Scientist: The target is a CHC2-type zinc finger domain-containing protein from Alphaproteobacteria, possibly just one domain of it, and the binder is a nanobody.

Target sequence: MTNPAETLKRSLSPERYYTKTLKGCFGKPTRQGWHMWEGLCPFHADTRPGSFVVNKATGAFKCFSCGEQGGDIITFHMKANHVGFLGALKELKGGL

Starting nanobody: EVQLVESGGGLVQAGGSLRLSCVASGIDIEDSALAWYRQPPGNERDWVATILGDDISLADSVKGRFTVSRDNAKNTLYLQMNSLEPEDTATYYCWDLEDMIWGQGTLVTVSS

Numbering runs sequentially along each chain, not by an antibody scheme. Where is the site?

Colleague: It spans the target's strand residues Trp34, His35, Met36, Val53, Lys62 and Phe64's neighbourhood, taking in the loop from Lys28 to Gln32 and the loop residues Gly50, Phe64 and Ser65. All the structures and binding effects here are computed, not measured, and may be mistaken.

Scientist: In the first round, how do L52E, D55N and L97E affect the favourability of binding?

Colleague: It is predicted to fall sharply, and the variant has no reliable placement. The binder's Leu52, in CDR2, lay against the target's Thr30, Trp34, His35, Met36 and Val53, and its Leu97, in CDR3, against Trp34. Burying two charges there probably outweighs any relief from neutralising binder Asp55 near the target's Glu38.

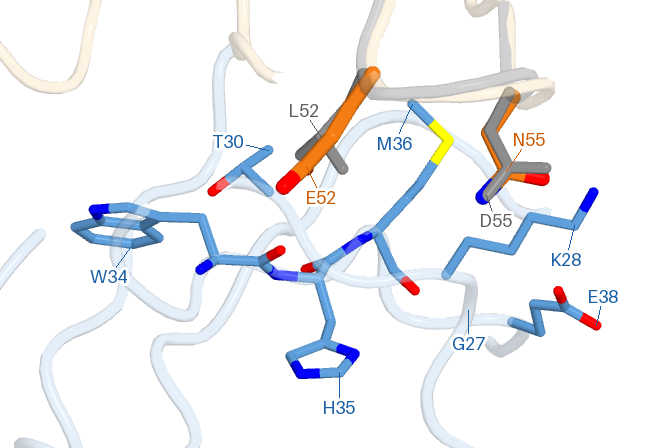
L52E and D55N laid onto the earlier pose near target Trp34, Met36 and Glu38, with old side chains gray, new ones orange and target residues blue. The close-ups each come from a single predicted structure, whose polar contacts are dashed; a bond that most other predictions lack is treated as absent in the text.

Scientist: Which binds more tightly, the starting design or a variant with A33V and G53N?

Colleague: The variant, by prediction, so both mutations carry forward. In CDR1, Ala33 only grazed the target's Thr30, whereas valine reaches its Trp34 and Phe64. In CDR2, Gly53 made no lasting contact, whereas asparagine hydrogen-bonds to the backbone of target Lys28 and Pro29. Either could be helping. Binder Asp31 also trades a backbone hydrogen bond with target Arg31 for a salt bridge.

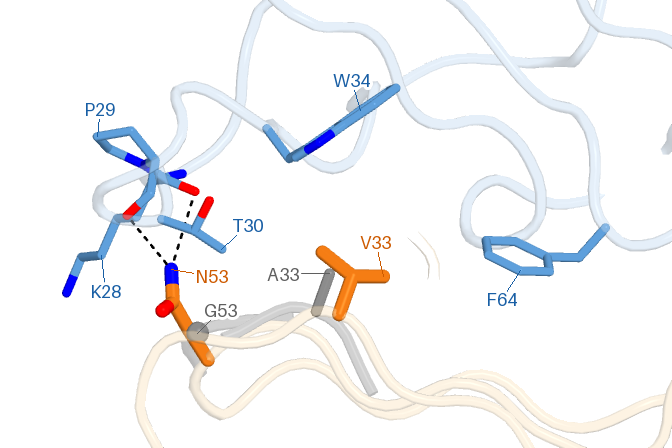
A33V and G53N with target Lys28, Pro29, Trp34 and Phe64.

Scientist: Are A35G and L52F an improvement on the best design so far?

Colleague: No, a large predicted step backward. Glycine gives up binder Ala35's contact with the target's Phe64. Phenylalanine keeps leucine's partners, but binder Val33 loses both of its aromatic neighbours, so the ring may be crowding the interface.

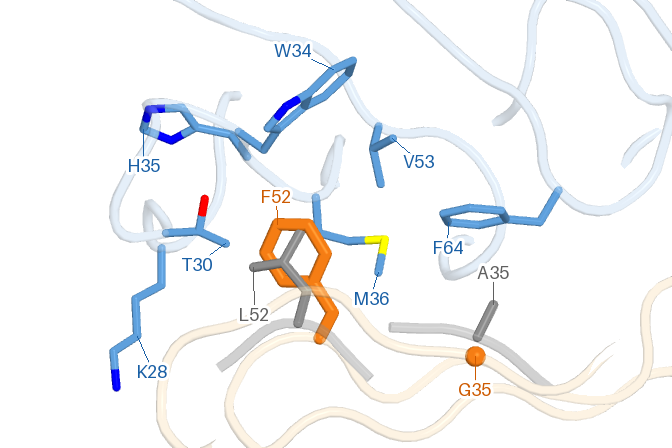
L52F and A35G with target Trp34, Met36 and Phe64.

Scientist: What would you expect from I29V and E98Q?

Colleague: Stronger binding, probably, and both are kept. Binder position 29 has no stable contact either way. In CDR3, glutamine touches the target's Gln32 and hydrogen-bonds to its Trp34, just as glutamate did. A neutral amide may be cheaper to bury, but the contacts do little to explain the gain.

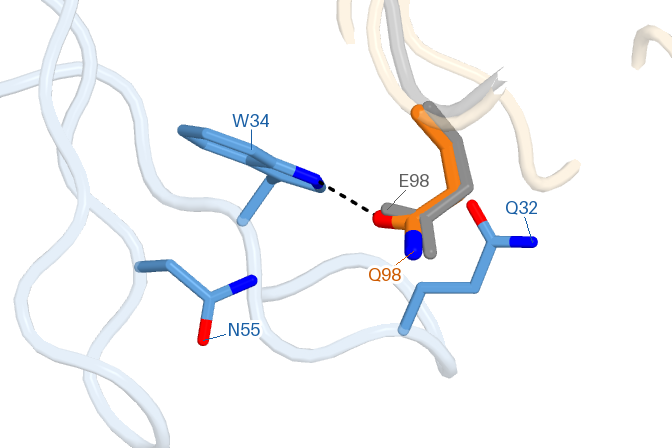
E98Q with target Gln32, Trp34 and Asn55.

Scientist: Are D28T and D55G tolerated without loss of affinity?

Colleague: Yes, predicted affinity is about unchanged, and the best design so far stands. Threonine loses the salt bridge from binder Asp28 to target Arg31, while glycine removes a negative charge near target Glu38. The effects may cancel, or both may be small.

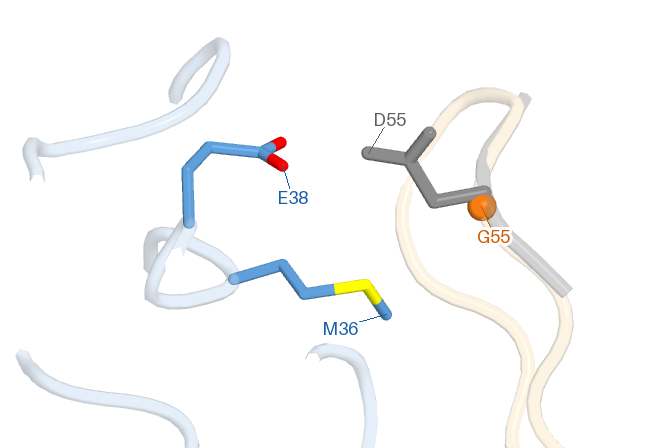
D55G with target Met36 and Glu38.

Scientist: Do D31S and L97P favour binding or disfavour it?

Colleague: They strongly disfavour it in the prediction, which settles on no dependable pose. Serine cannot replace binder Asp31's salt bridge to target Arg31. Proline removes the leucine lying against target Trp34 and Lys62, and could distort CDR3.

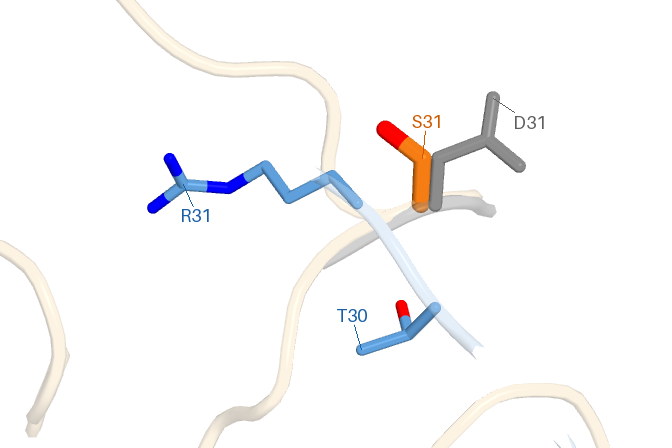
D31S with target Thr30 and Arg31.

Scientist: What do L52I, D55G and S57A do to the favourability of binding?

Colleague: It goes up in the prediction, and all three carry forward. Isoleucine keeps the target's Thr30, Trp34, His35 and Met36, though not Val53. Glycine again removes the charge near target Glu38, this time with binder Asp28 intact. Alanine stays against target Gly50 without serine's hydrogen bond to its backbone. Better fit and less repulsion are plausible, but no single mutation can take the credit.

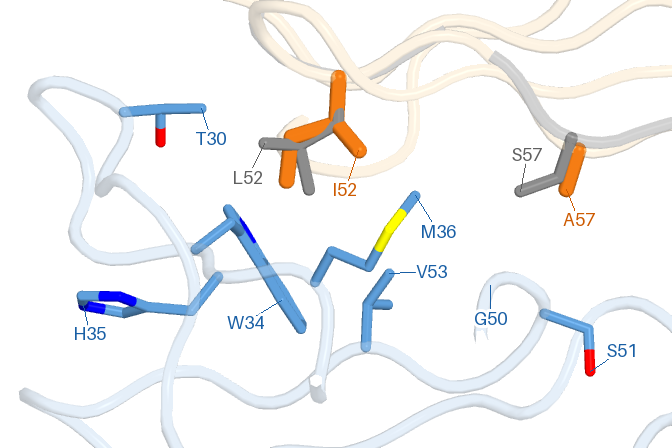
L52I and S57A with target Trp34, Met36 and Gly50.

Scientist: Compare a variant carrying D28L, D31Y and L97D with the best design so far. Which binds more tightly?

Colleague: The existing design, by a wide predicted margin, and the variant cannot be placed with confidence. Both CDR1 aspartates that paired with the target's Arg31 are gone, and a carboxylate replaces the leucine against its Trp34. That likely spoils charge pairing and hydrophobic contact together.

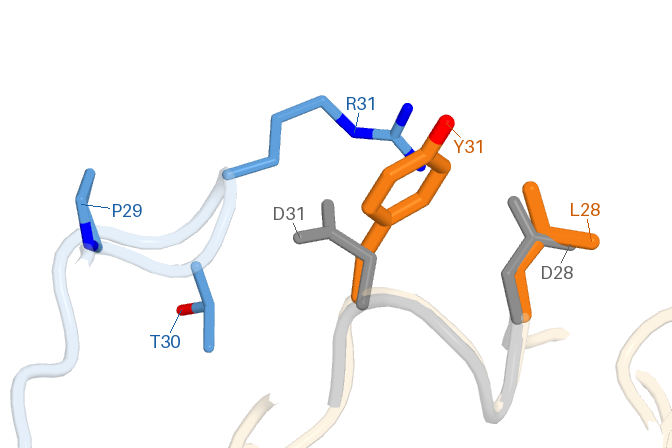
D31Y and D28L laid onto the earlier pose near target Pro29, Thr30 and Arg31.

Scientist: Do I52F and N53R make an improvement?

Colleague: No, they are a major predicted setback, with no trustworthy pose. The ring may be too bulky for isoleucine's place against target Trp34 and Met36. Arginine replaces the amide that bonded to the target's backbone and would bring positive charge close to its Lys28.

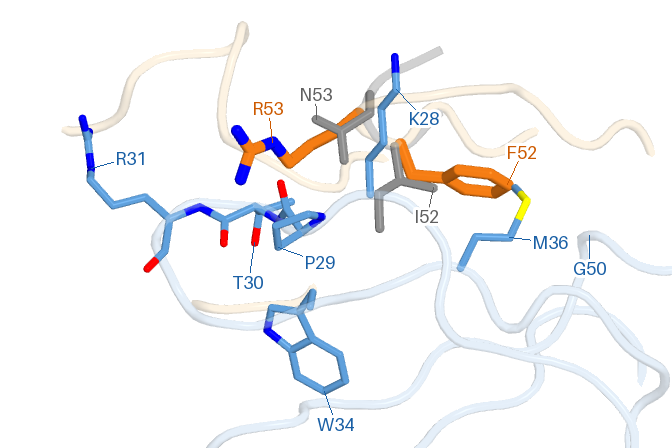
I52F and N53R laid onto the earlier pose near target Lys28, Pro29, Trp34 and Met36.

Scientist: What should I expect with N53G and G55S?

Colleague: Much weaker binding, most likely. Serine gains contact with the target's Met36, but glycine loses the hydrogen bonds to its Lys28 and Pro29. Binder Asp31 also lets go of target Thr30 and the Arg31 backbone, which suggests Asn53 helps hold that whole loop against the binder.

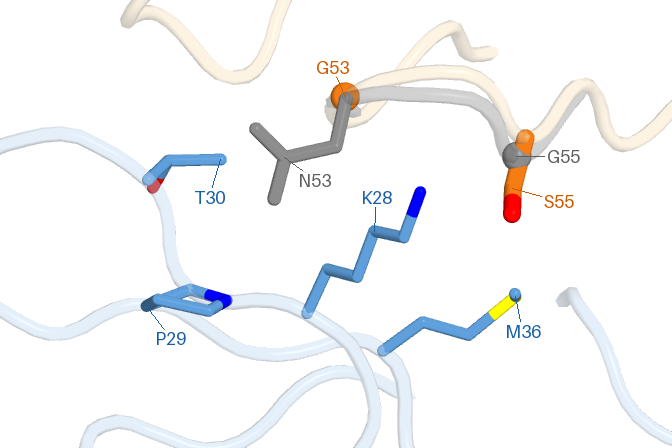
N53G and G55S with target Lys28, Pro29 and Met36.

Scientist: Can the binder take N53T, G55S and Q98E without losing affinity?

Colleague: No, affinity is predicted to drop. Threonine touches the target's Lys28 and Thr30 but lacks asparagine's backbone hydrogen bonds. Serine meets target Met36 again, and glutamate exchanges the bond to target Trp34 for bonds to Thr30 and the Gln32 backbone. These new contacts apparently don't compensate.

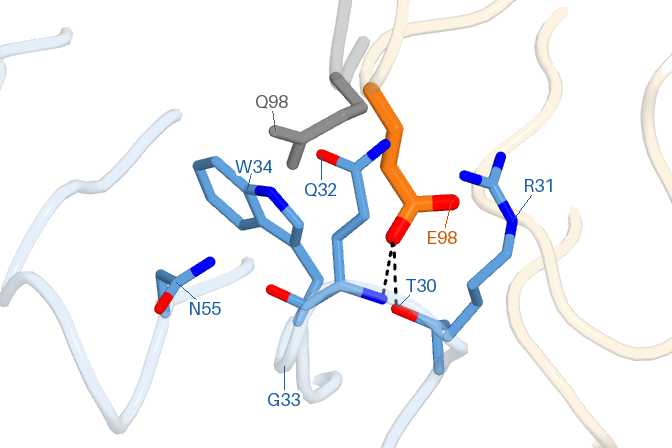
Q98E with target Thr30, Gln32 and Trp34.

Scientist: Is binding favoured or disfavoured by I52M and Q98Y?

Colleague: Heavily disfavoured, as modelled. Methionine reaches the target's Val53 but leaves its Thr30 and Trp34, and tyrosine loses glutamine's hydrogen bond to Trp34. Binder Asp31 and Asn53 shed contacts too. Releasing that tryptophan at two points may loosen the neighbouring loop.

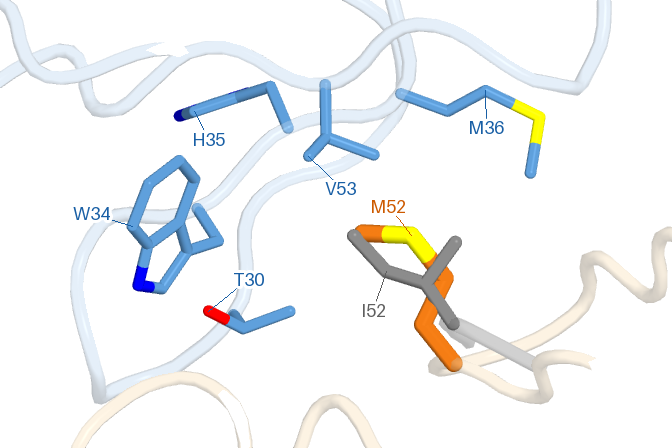
I52M with target Thr30, Trp34, Met36 and Val53.

Scientist: How does the favourability of binding respond to D28W and I52S?

Colleague: It drops steeply in the prediction, and the binder's position becomes uncertain. Tryptophan removes a salt bridge to target Arg31, and serine is too small and polar to cover Trp34 and Met36 as isoleucine did. Losing that bridge was tolerated earlier, so I suspect the serine, though tryptophan's bulk could also matter.

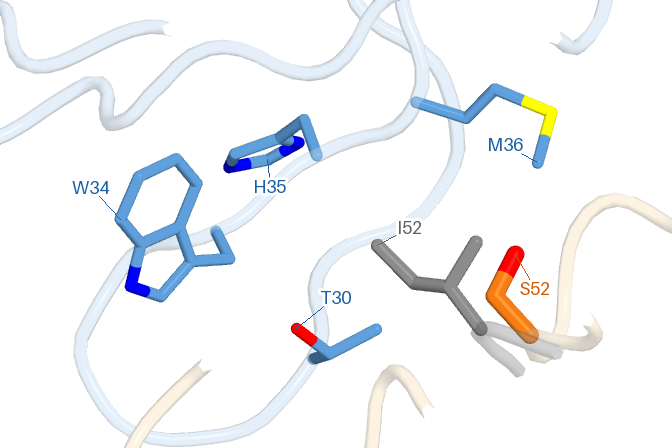
I52S with target Thr30, Trp34, His35 and Met36.

Scientist: Which binds more tightly, a variant with T50F, D54N and I56L, or the best design so far?

Colleague: The latter is predicted to, by far. Binder Thr50 touched only the target's Phe64, while phenylalanine adds Met36, Gly50, Ser51 and Val53. But binder Ala57 comes away from Gly50, so the ring may act as a wedge. Asparagine also forfeits Asp54's salt bridge to target Lys28, and position 56 stays peripheral.

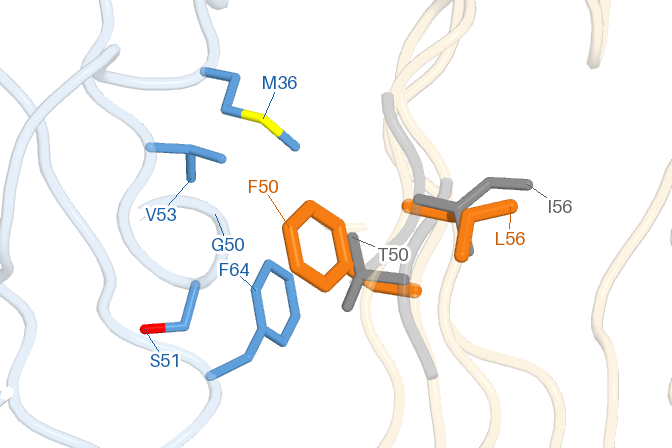
T50F and I56L with target Met36, Gly50, Val53 and Phe64.

Scientist: Would V33I and I52E be an improvement?

Colleague: No, the prediction is far worse. Isoleucine 33 adds the target's Val53 to valine's contacts, but glutamate 52 retains only Met36, and binder Asn53 loses both backbone hydrogen bonds. A charge on this largely nonpolar patch is the likelier cause.

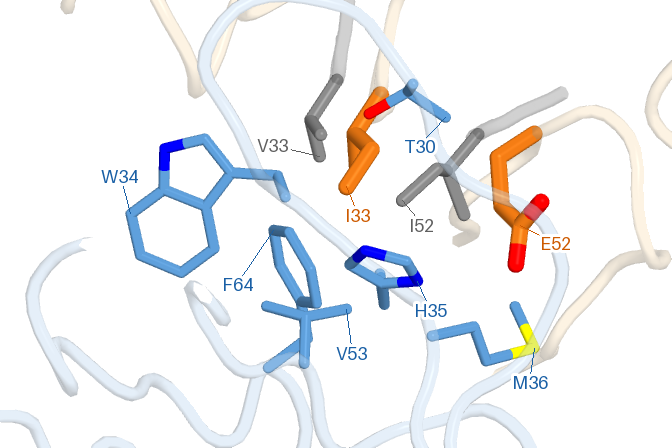
V33I and I52E with target Trp34, Met36, Val53 and Phe64.

Scientist: What would you expect if N53Y and Q98S were applied?

Colleague: Weaker binding, probably. Tyrosine lies along the target's Lys28, Pro29 and Thr30 and keeps the bond to Pro29, but not the one to Lys28. Serine preserves glutamine's contacts, while binder Ile52 slips off target Trp34. The larger ring seems a poorer match for this loop than the amide.

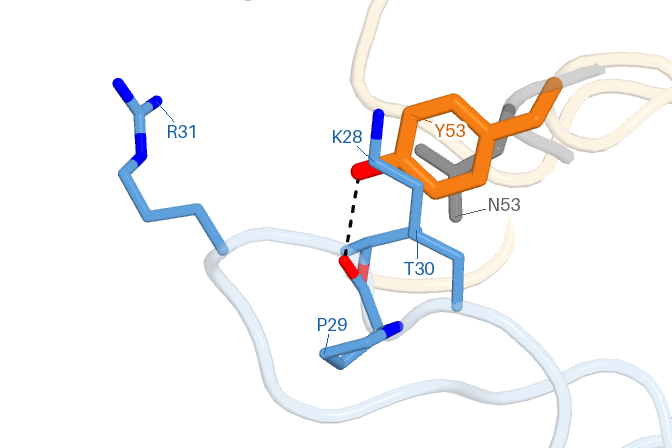
N53Y with target Lys28, Pro29, Thr30 and Arg31.

Scientist: Are I52M and L97E tolerated?

Colleague: No, predicted affinity falls a long way, and no convincing pose emerges. Both original side chains rested against the target's Trp34. Methionine left that ring in an earlier round, and glutamate is a poor substitute for leucine's hydrocarbon surface.

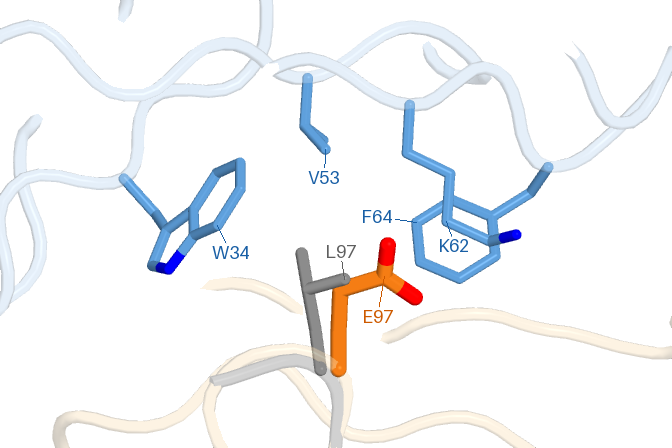
L97E laid onto the earlier pose near target Trp34, Lys62 and Phe64.

Scientist: Do N53G, G55R and D99N favour binding?

Colleague: They are predicted to disfavour it. Arginine touches the target's Met36 and forms a salt bridge with its Glu38, and binder position 99 makes no stable contact before or after. Glycine again gives up the bonds to the target's loop, and binder Asp31 again loses contacts there. The new bridge seems not to make up for that.

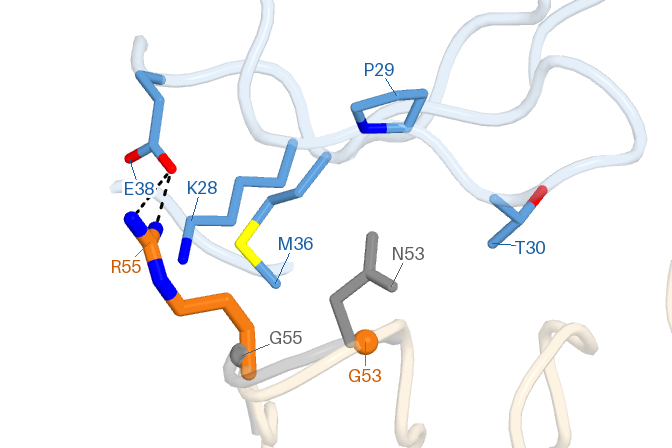
N53G and G55R with target Lys28, Pro29, Met36 and Glu38.

Scientist: So which design is best overall?

Colleague: The one from round seven, carrying I29V, A33V, L52I, G53N, D55G, S57A and E98Q. It is predicted to bind far better than the start, with moderate confidence in the interface.

Final sequence: EVQLVESGGGLVQAGGSLRLSCVASGIDVEDSVLAWYRQPPGNERDWVATIINDGIALADSVKGRFTVSRDNAKNTLYLQMNSLEPEDTATYYCWDLQDMIWGQGTLVTVSS

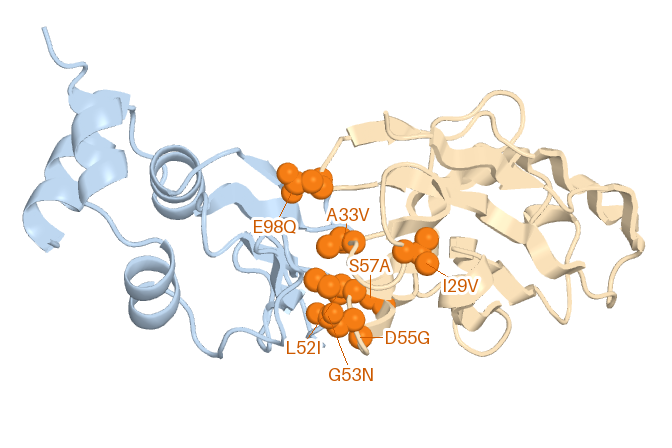
The final complex, with the target pale blue, the binder pale orange and side chains that differ from the start as orange spheres.

Scientist: What does this target want from a binder?

Colleague: The predictions favour a snug hydrophobic centre. Binder Val33, Ile52 and Leu97 surround the target's Trp34, while Val33, Ala35, Trp47, Thr50 and Trp95 meet its Phe64. Position 52 fares best with isoleucine or leucine, and position 97 with leucine.

Around that centre, they favour specific polar partners: binder Asn53 for the backbone of target Lys28 and Pro29, Asp28 and Asp31 for Arg31, Asp54 for Lys28, and Gln98 for Trp34. Small, uncharged residues suit binder positions 55 and 57.

They argue against charges at binder positions 52 and 97, aromatic rings at 50 and 52, and replacing Asn53. Since the mutations came in groups, those are inferences from the patterns, and extra contacts alone are no sign of better predicted binding.